Mutating a helical minibinder against a DRTGG domain protein

The target is a DRTGG domain-containing protein from the Terrabacteria group.

Target sequence: MKLKEIVEVLNAKIFTPDTYDGEKEVKYACGSDMMSDALMLLRTAPDRFFEHGVLLTGLVTKQSIRTAEMLDFEVVILVRGKTPNDNVYDAAQESGIIVIGTDDSMFTASGKLYANGVLGKAE

Starting binder sequence: GIAEEIARIKRELDALFDELIATMDEVGALGDDDNDPEIDRKLDELFEIVKRIKRLQKRLRALQAQ

Modelled complex:
């Protein structure tokens, strides 16, 4: 699924226009407000899960961006109408991670991505 | 041999994942204050642990493909 299609489906706001690439491919998604759980995917997920992955989160801290960076995810989707603060924006600019936001809940956003072919961890 | 090297890498990975969990628990105990410099130090430490894990996982896959 292309990132521009995700923006349309989620009615998303783009917070990082300088690094935004609507043609970027997204294949896998992880939703978590607990970054320790997200990082444990390194132990349990197959390598392909980290290729073209997105992190969905309601946690507005640089920790979320740093976690996405550690997982080699290129996109963070802020859910529940959350917007980045300066620390999140700065971390995203430093790492090149794209940040978009949606009013949808974690479940609704994840469900819309899944319905359009984005995959979760196959366990 | 290859089998002993695989076993050694698996043990090292287990230890690194234990360290990863412990470091994330420390980050959680510091709270969500993005301006706390101790959180920055722990996130940098965490990133180094993750880099080591990825290098060993790549080495392990290469050995298992032989």
């Amino acid at each position: 699924m292309k990132l521009k299609e995700i923006v349309e489906v989620l009615n998303a706001k783009i917070f990082t226009p300088d690094t935004y690439d609507g043609e970027k491919e997204v294949k896998y998604a992880c939703g978590s407000d607990m970054m320790s759980d997200a990082l444990m995917l390194l132990r349990t997920a197959p390598d392909r899960f980290f290729e073209h992955g997105v992190l969905l989160t309601g946690l507005v801290t640089k920790q979320s961006i740093r976690t996405a960076e550690m997982l080699d995810f290129e996109v963070v989707i802020l859910v529940r109408g959350k917007t980045p603060n300066d620390n999140v924006y700065d971390a995203a600019q430093e790492s090149g991670i794209i940040v978009i936001g949606t009013d949808d809940s974690m479940f609704t956003a994840s469900g819309k991505l899944y319905a359009n072919g984005v995959l979760g961890k196959a366990e | 041999g290859i089998a002993e090297e695989i076993a050694r890498i698996k043990r090292e990975l287990d230890a690194l994942f234990d360290e990863l969990i412990a470091t994330m628990d420390e980050v959680g105990a510091l709270g969500d204050d993005d301006n706390d410099p101790e959180i920055d130090r722990k996130l940098d430490e965490l990133f180094e642990i993750v880099k080591r894990i990825k290098r060993l996982q790549k080495r392990l896959r290469a050995l298992q493909a032989q």

Every structure and every effect on binding described here comes from computation, not from an experiment.

Trial 1 is I21→F, in the binder's first helix, where the isoleucine rests against target M40. The mutation is predicted to diminish binding, so the starting design remains the parent. The phenylalanine meets target R43 instead of M40, and at the far end of the interface binder R61 stops resting against target D47. The ring is probably too bulky to sit where the isoleucine did.

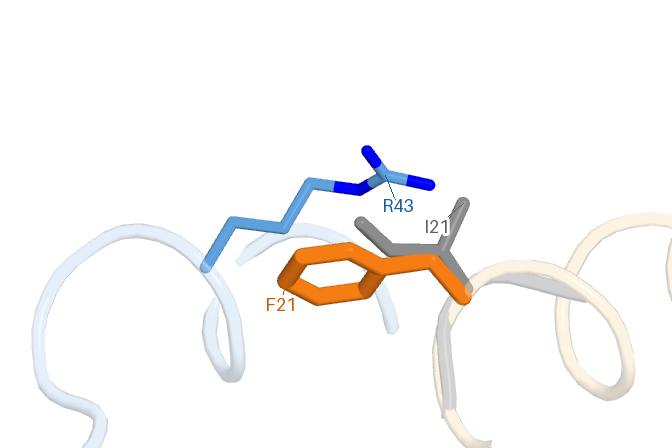
I21→F near target R43, with the old binder laid onto the new pose; in the close-ups the old side chain is gray, the new one orange and target residues blue. Dashes in these pictures mark polar contacts in a single prediction; the text goes by what most predictions agree on, which may be fewer bonds.

Trial 2 makes Q57→E in the second helix, where the glutamine hydrogen bonds to the backbone of target L42. Predicted binding is about the same, and the parent stays. The glutamate only grazes target L42 and R43. It lacks the amide group that can donate to a backbone carbonyl, yet little changes, which suggests that this hydrogen bond contributes little.

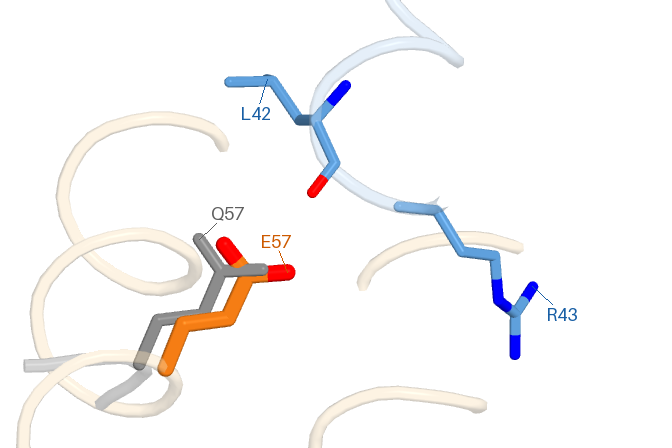
Q57→E with target L42 and R43.

Trial 3 tests F47→M, replacing a second-helix ring that lies against target E69 and M70. By the model, this design is more likely to bind, and it becomes the parent. The methionine touches the same residues, so the gain does not come from a new partner. A flexible, unbranched side chain may simply follow this stretch of target helix better than a rigid ring.

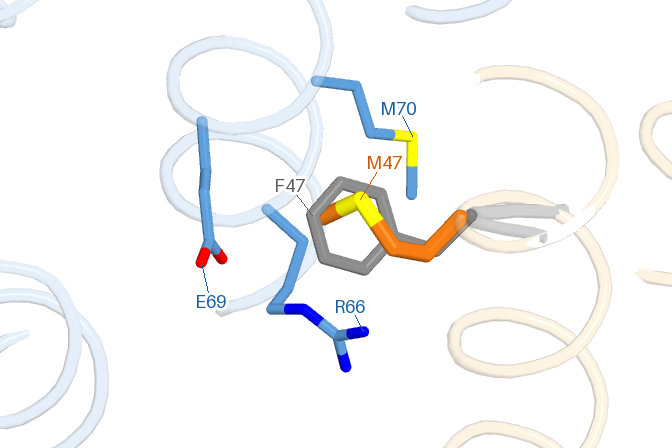
F47→M with target R66, E69 and M70.

Trial 4 combines V27→A/D44→R. Binder V27 only brushes target Q63, while binder D44 forms a salt bridge with target R66. The pair is predicted to diminish binding and is dropped. Neither new residue keeps a consistent contact with the target. Putting a positive charge opposite R66 is a plausible cause, but the smaller side chain at 27 could contribute too.

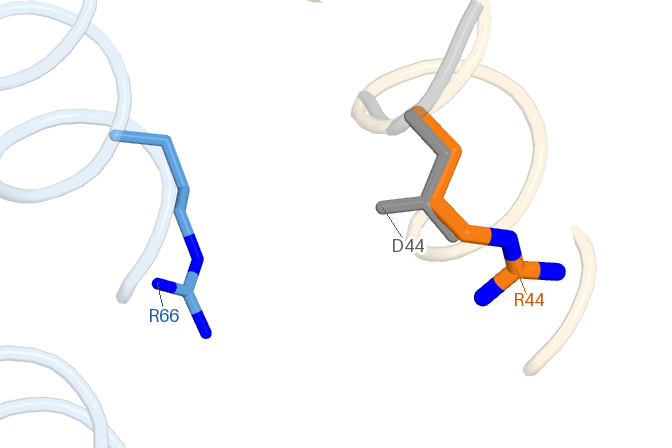
D44→R with target R66.

Trial 5 is M47→I, changing the methionine that now sits against target E69 and M70. The model finds the variant less likely to bind, and methionine is retained. Isoleucine keeps M70 but touches target R66 in place of E69. With both phenylalanine and isoleucine behind methionine, shape and flexibility appear to matter here beyond being hydrophobic.

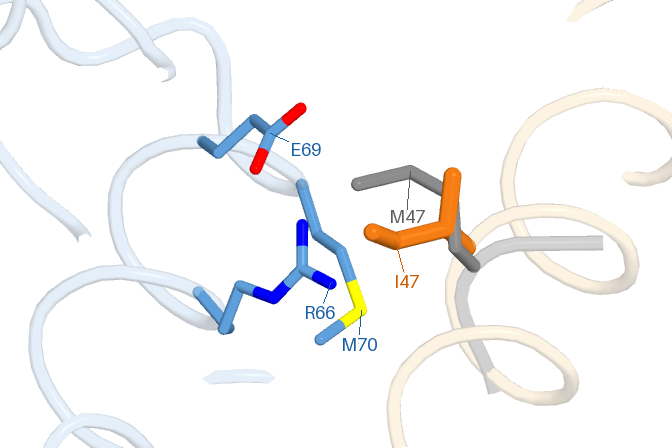
M47→I with target R66, E69 and M70.

Trial 6 moves to the loop between the binder's helices with D32→E, where the aspartate has only a glancing contact with target T61. Predicted binding hardly moves, so the parent is kept. The glutamate finds no lasting partner, although binder V27 settles against target Q63. Position 32 seems to be peripheral.

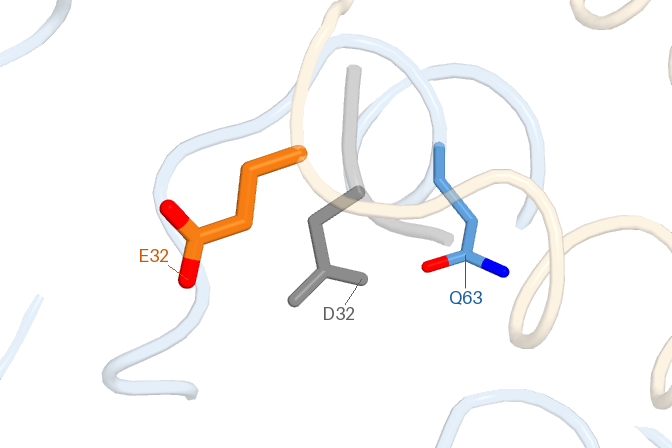
D32→E with target Q63.

Trial 7 pairs D14→S/I21→F, both in the first helix. Binder D14 makes a salt bridge with target R43, and I21 contacts target M40. Together the mutations are predicted to diminish binding, and neither is kept. The serine falls out of contact, the phenylalanine stays on M40 this time, and binder L43 picks up target M35. Losing the salt bridge may hurt, but I21→F was already unfavorable alone in trial 1, so the serine's share is unknown.

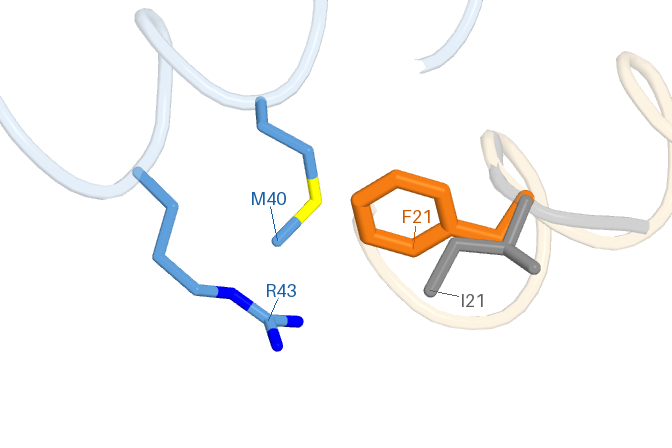
I21→F with target M40 and R43.

Trial 8 makes I21→V, shortening the side chain that touches target M40. The design is about as likely to bind as the parent, by the model, and isoleucine stays. Valine only just reaches M40. Close contact from this position is apparently dispensable, and a little less bulk is tolerated better than a ring.

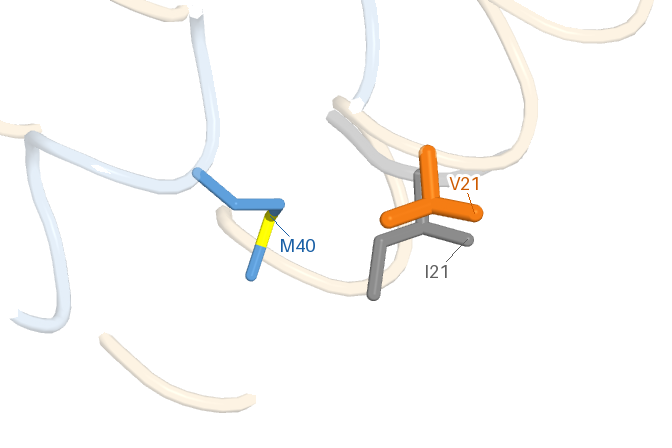
I21→V with target M40.

Trial 9 is V50→I, at a second-helix position that lies against target L42 and M70. This mutation is predicted to diminish binding and is not carried forward. Isoleucine has the same partners, so the contacts do not explain the result. One possibility is that valine already fills the space, and an added carbon crowds it.

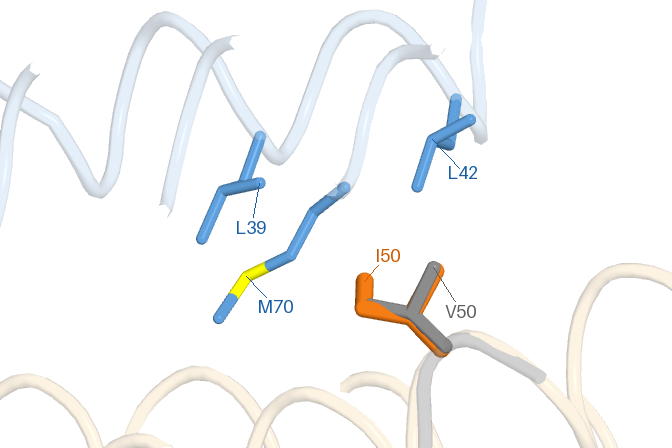
V50→I with target L39, L42 and M70.

Trial 10 tests D44→N, removing the charge from the aspartate that pairs with target R66. The model sees essentially no change in binding, and the parent stands. Asparagine hydrogen bonds to R66 in place of the salt bridge. A neutral hydrogen bond acceptor therefore seems sufficient at this position.

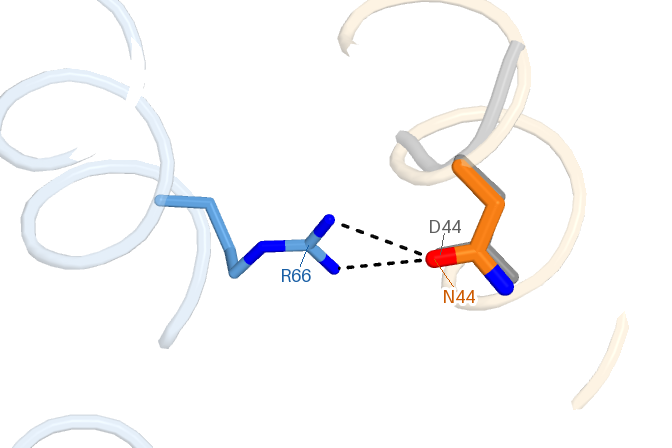
D44→N with target R66.

Trial 11 combines V27→I/R61→K. The valine lightly touches target Q63, and the arginine, near the end of the second helix, lies against target D47 and forms a salt bridge with it. The pair is predicted to boost binding, and both mutations join M47 in the new parent. I27 still only skims Q63, K61 preserves the arginine's interactions with D47, and binder L46 gains contact with target L39. A slightly better seating of the hydrophobic face could be the reason, but neither mutation is tested alone, so neither can take the credit.

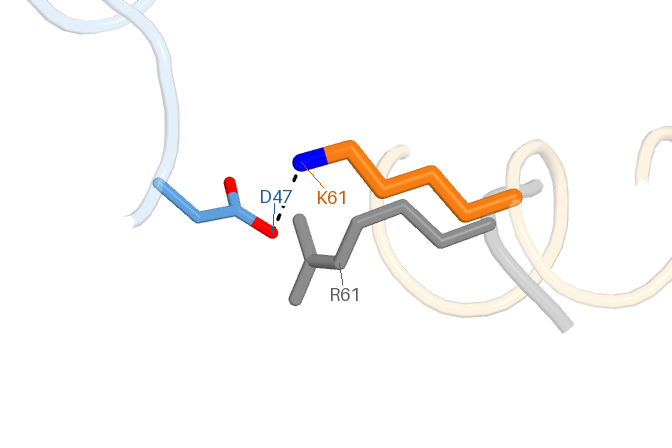
R61→K with target D47.

Trial 12 is M24→Q, at a first-helix methionine that spans target M35, S36 and L39. Predicted binding stays level, and the mutation is not adopted. Glutamine still lies against S36 and L39 and now hydrogen bonds to the backbone of M35. It has a similar length to methionine, and the polar contact may offset the hydrophobic contact it gives up.

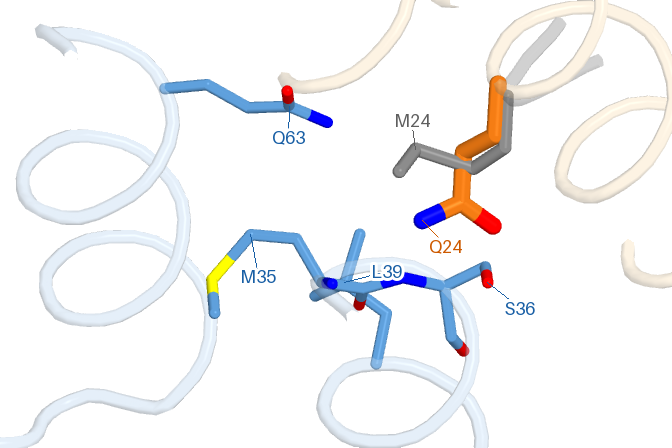
M24→Q with target M35, S36, L39 and Q63.

Trial 13 makes I21→F/M24→Q, neighbors on the same face of the helix. In the parent, I21 touches target M40, and M24 touches target M35, S36 and L39. By the model, the double mutant is neither more nor less likely to bind, so the parent is unchanged. The phenylalanine spreads over S36, L39 and M40, the glutamine retains only S36, and binder F17 loses M40. The ring seems to take over surface that M24 covered, which could explain why it does no harm in this combination.

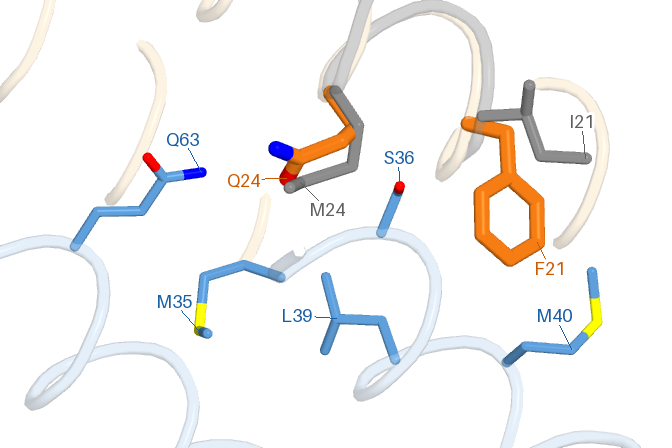
M24→Q and I21→F with target M35, S36, L39, M40 and Q63.

Trial 14 pairs L20→H/L46→M, with a mutation in each helix. Both leucines contact target L39, and L46 also contacts target M70. The pair is predicted to diminish binding sharply and is discarded. Histidine remains against L39, but methionine keeps only M70. Binder F17 also loses target M40, and binder L43 loses its contact with target K62. A polar ring in a hydrophobic patch and poorer coverage of L39 are both plausible costs, and this trial cannot separate them.

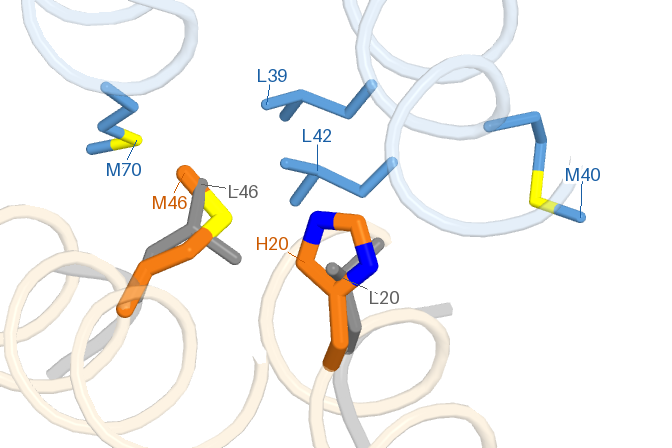
L46→M and L20→H with target L39, M40, L42 and M70.

Trial 15 tests L46→Q alone, again at the leucine that bridges target L39 and M70. The result is a design less likely to bind, by the model, and leucine stays. Like methionine in the previous trial, glutamine holds on to M70 and loses L39. Leucine's branched, nonpolar tip probably lets it reach both, whereas an amide is poorly suited to such greasy surroundings.

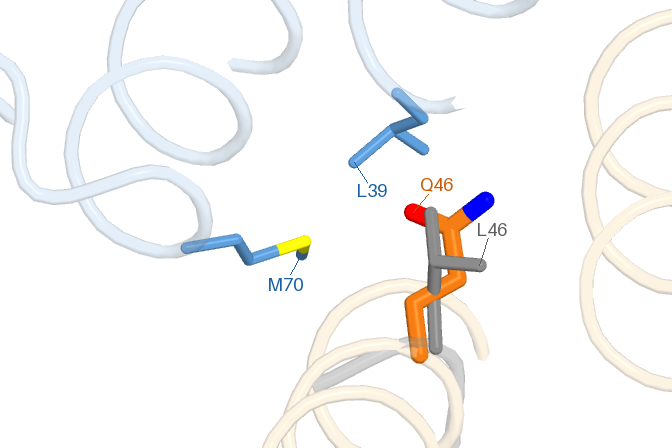
L46→Q with target L39 and M70.

Trial 16 applies I21→F by itself to the current parent, where the isoleucine still contacts target M40. The model predicts a large drop in binding, and the mutation is rejected. The binder docks differently, with the ring against target R43 and binder K54 against target F49. Binder D14 loses its salt bridge to R43, F17 leaves M40, and loop residue D34 loses its hydrogen bond to the backbone of target K62. Trial 13 differs only in having glutamine at 24, which supports the idea that the ring lacks room while M24 is present.

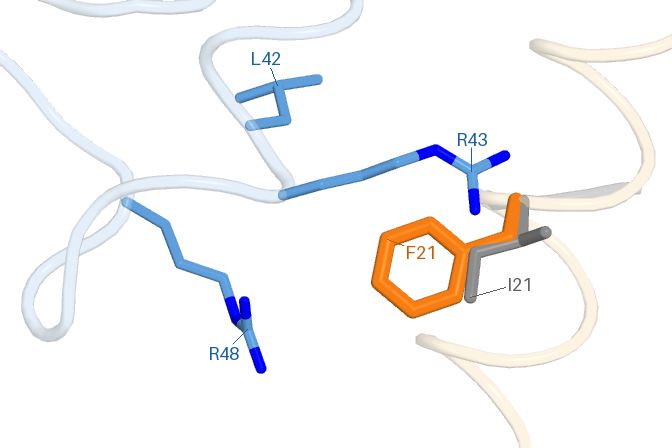
I21→F with target L42, R43 and R48, with the old binder laid onto the new pose.

Trial 17 combines D14→E/Q57→R. The aspartate forms a salt bridge with target R43, and the glutamine hydrogen bonds to the backbone of target L42. Binding is predicted to be much as before, and the parent is retained. E14 maintains the salt bridge. R57 lies against L42, hydrogen bonds to the backbones of target L42 and A45, and forms a salt bridge with target D47. These added contacts bring no net gain, perhaps because exposed polar groups interact nearly as well with water.

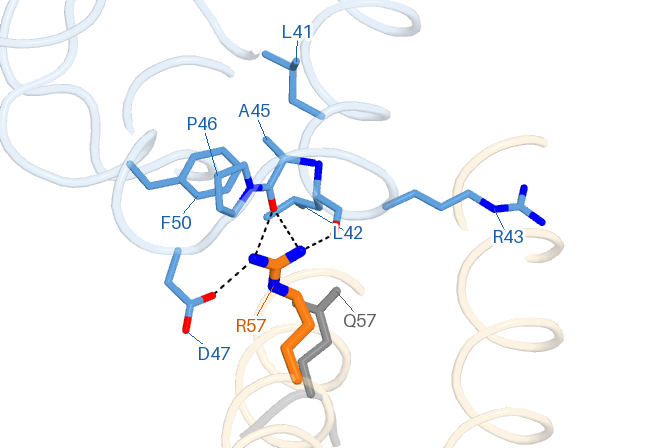
Q57→R with target L41, L42, R43, A45, P46, D47 and F50.

Trial 18 is D14→R/D40→E. Binder D14 pairs with target R43, and binder D40, early in the second helix, pairs with target K62. The combination is predicted to diminish binding, and neither mutation is kept. E40 forms salt bridges with both K62 and R66, but R14 has no stable target contact, binder F17 loses target M40, and binder L43 loses K62. Repulsion between R14 and target R43 is a reasonable suspect, though the longer side chain at 40 might also disturb nearby packing.

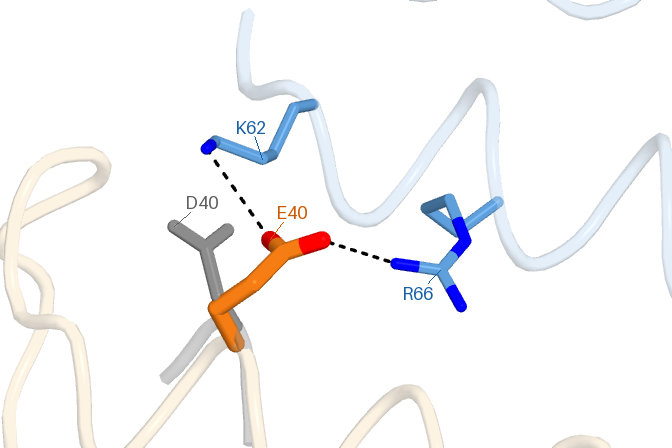
D40→E with target K62 and R66.

The best design overall comes from trial 11 and carries V27→I/F47→M/R61→K. By the model, it is more likely to bind than the starting design, and its interface is predicted with confidence.

Final binder sequence: GIAEEIARIKRELDALFDELIATMDEIGALGDDDNDPEIDRKLDELMEIVKRIKRLQKRLKALQAQ

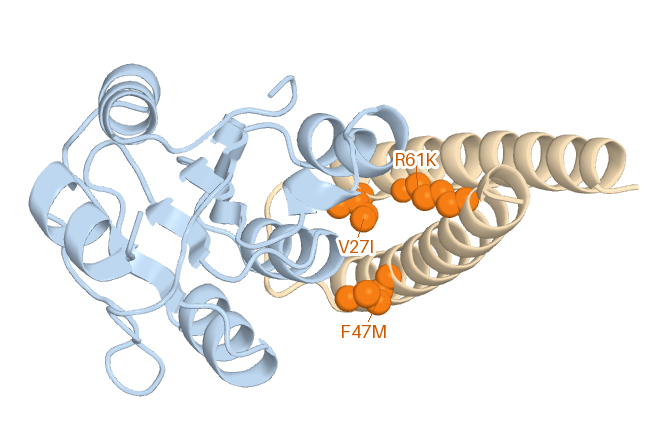
The whole final complex, with the target in pale blue, the binder in pale orange and the side chains that differ from the start as orange spheres.

The predictions favor a closely fitted hydrophobic face over target M35, L39, M40, L42 and M70, supplied by binder F17, L20, I21, M24, L46, M47 and V50. They prefer leucine at 46 to span L39 and M70, flexible methionine at 47, and valine over isoleucine at 50. Position 21 suits isoleucine or valine, and 24 accepts methionine or glutamine. The substitutions to avoid are phenylalanine at 21 beside M24, isoleucine at 47 or 50, glutamine at 46, and the L20→H/L46→M pair.

Around that face, the modelled interface matches the target's charges. Binder D14, D40 and D44 meet target R43, K62 and R66, while binder K54 and K61 meet target D72 and D47. The predictions favor keeping an acid at 14, an acid or asparagine at 44, and K61 together with I27. Arginine at 14 or 44 looks best avoided, although each was tried only alongside another mutation. Binder D34 and N35 hold the loop against target T61, K62 and N87, and binder L43 lies against target K62, Q63 and R66, but these positions, like F17 and K54, were never varied. Positions 32 and 57 appear tolerant, and in these predictions extra polar contacts at the rim count for less than the fit of the hydrophobic side chains.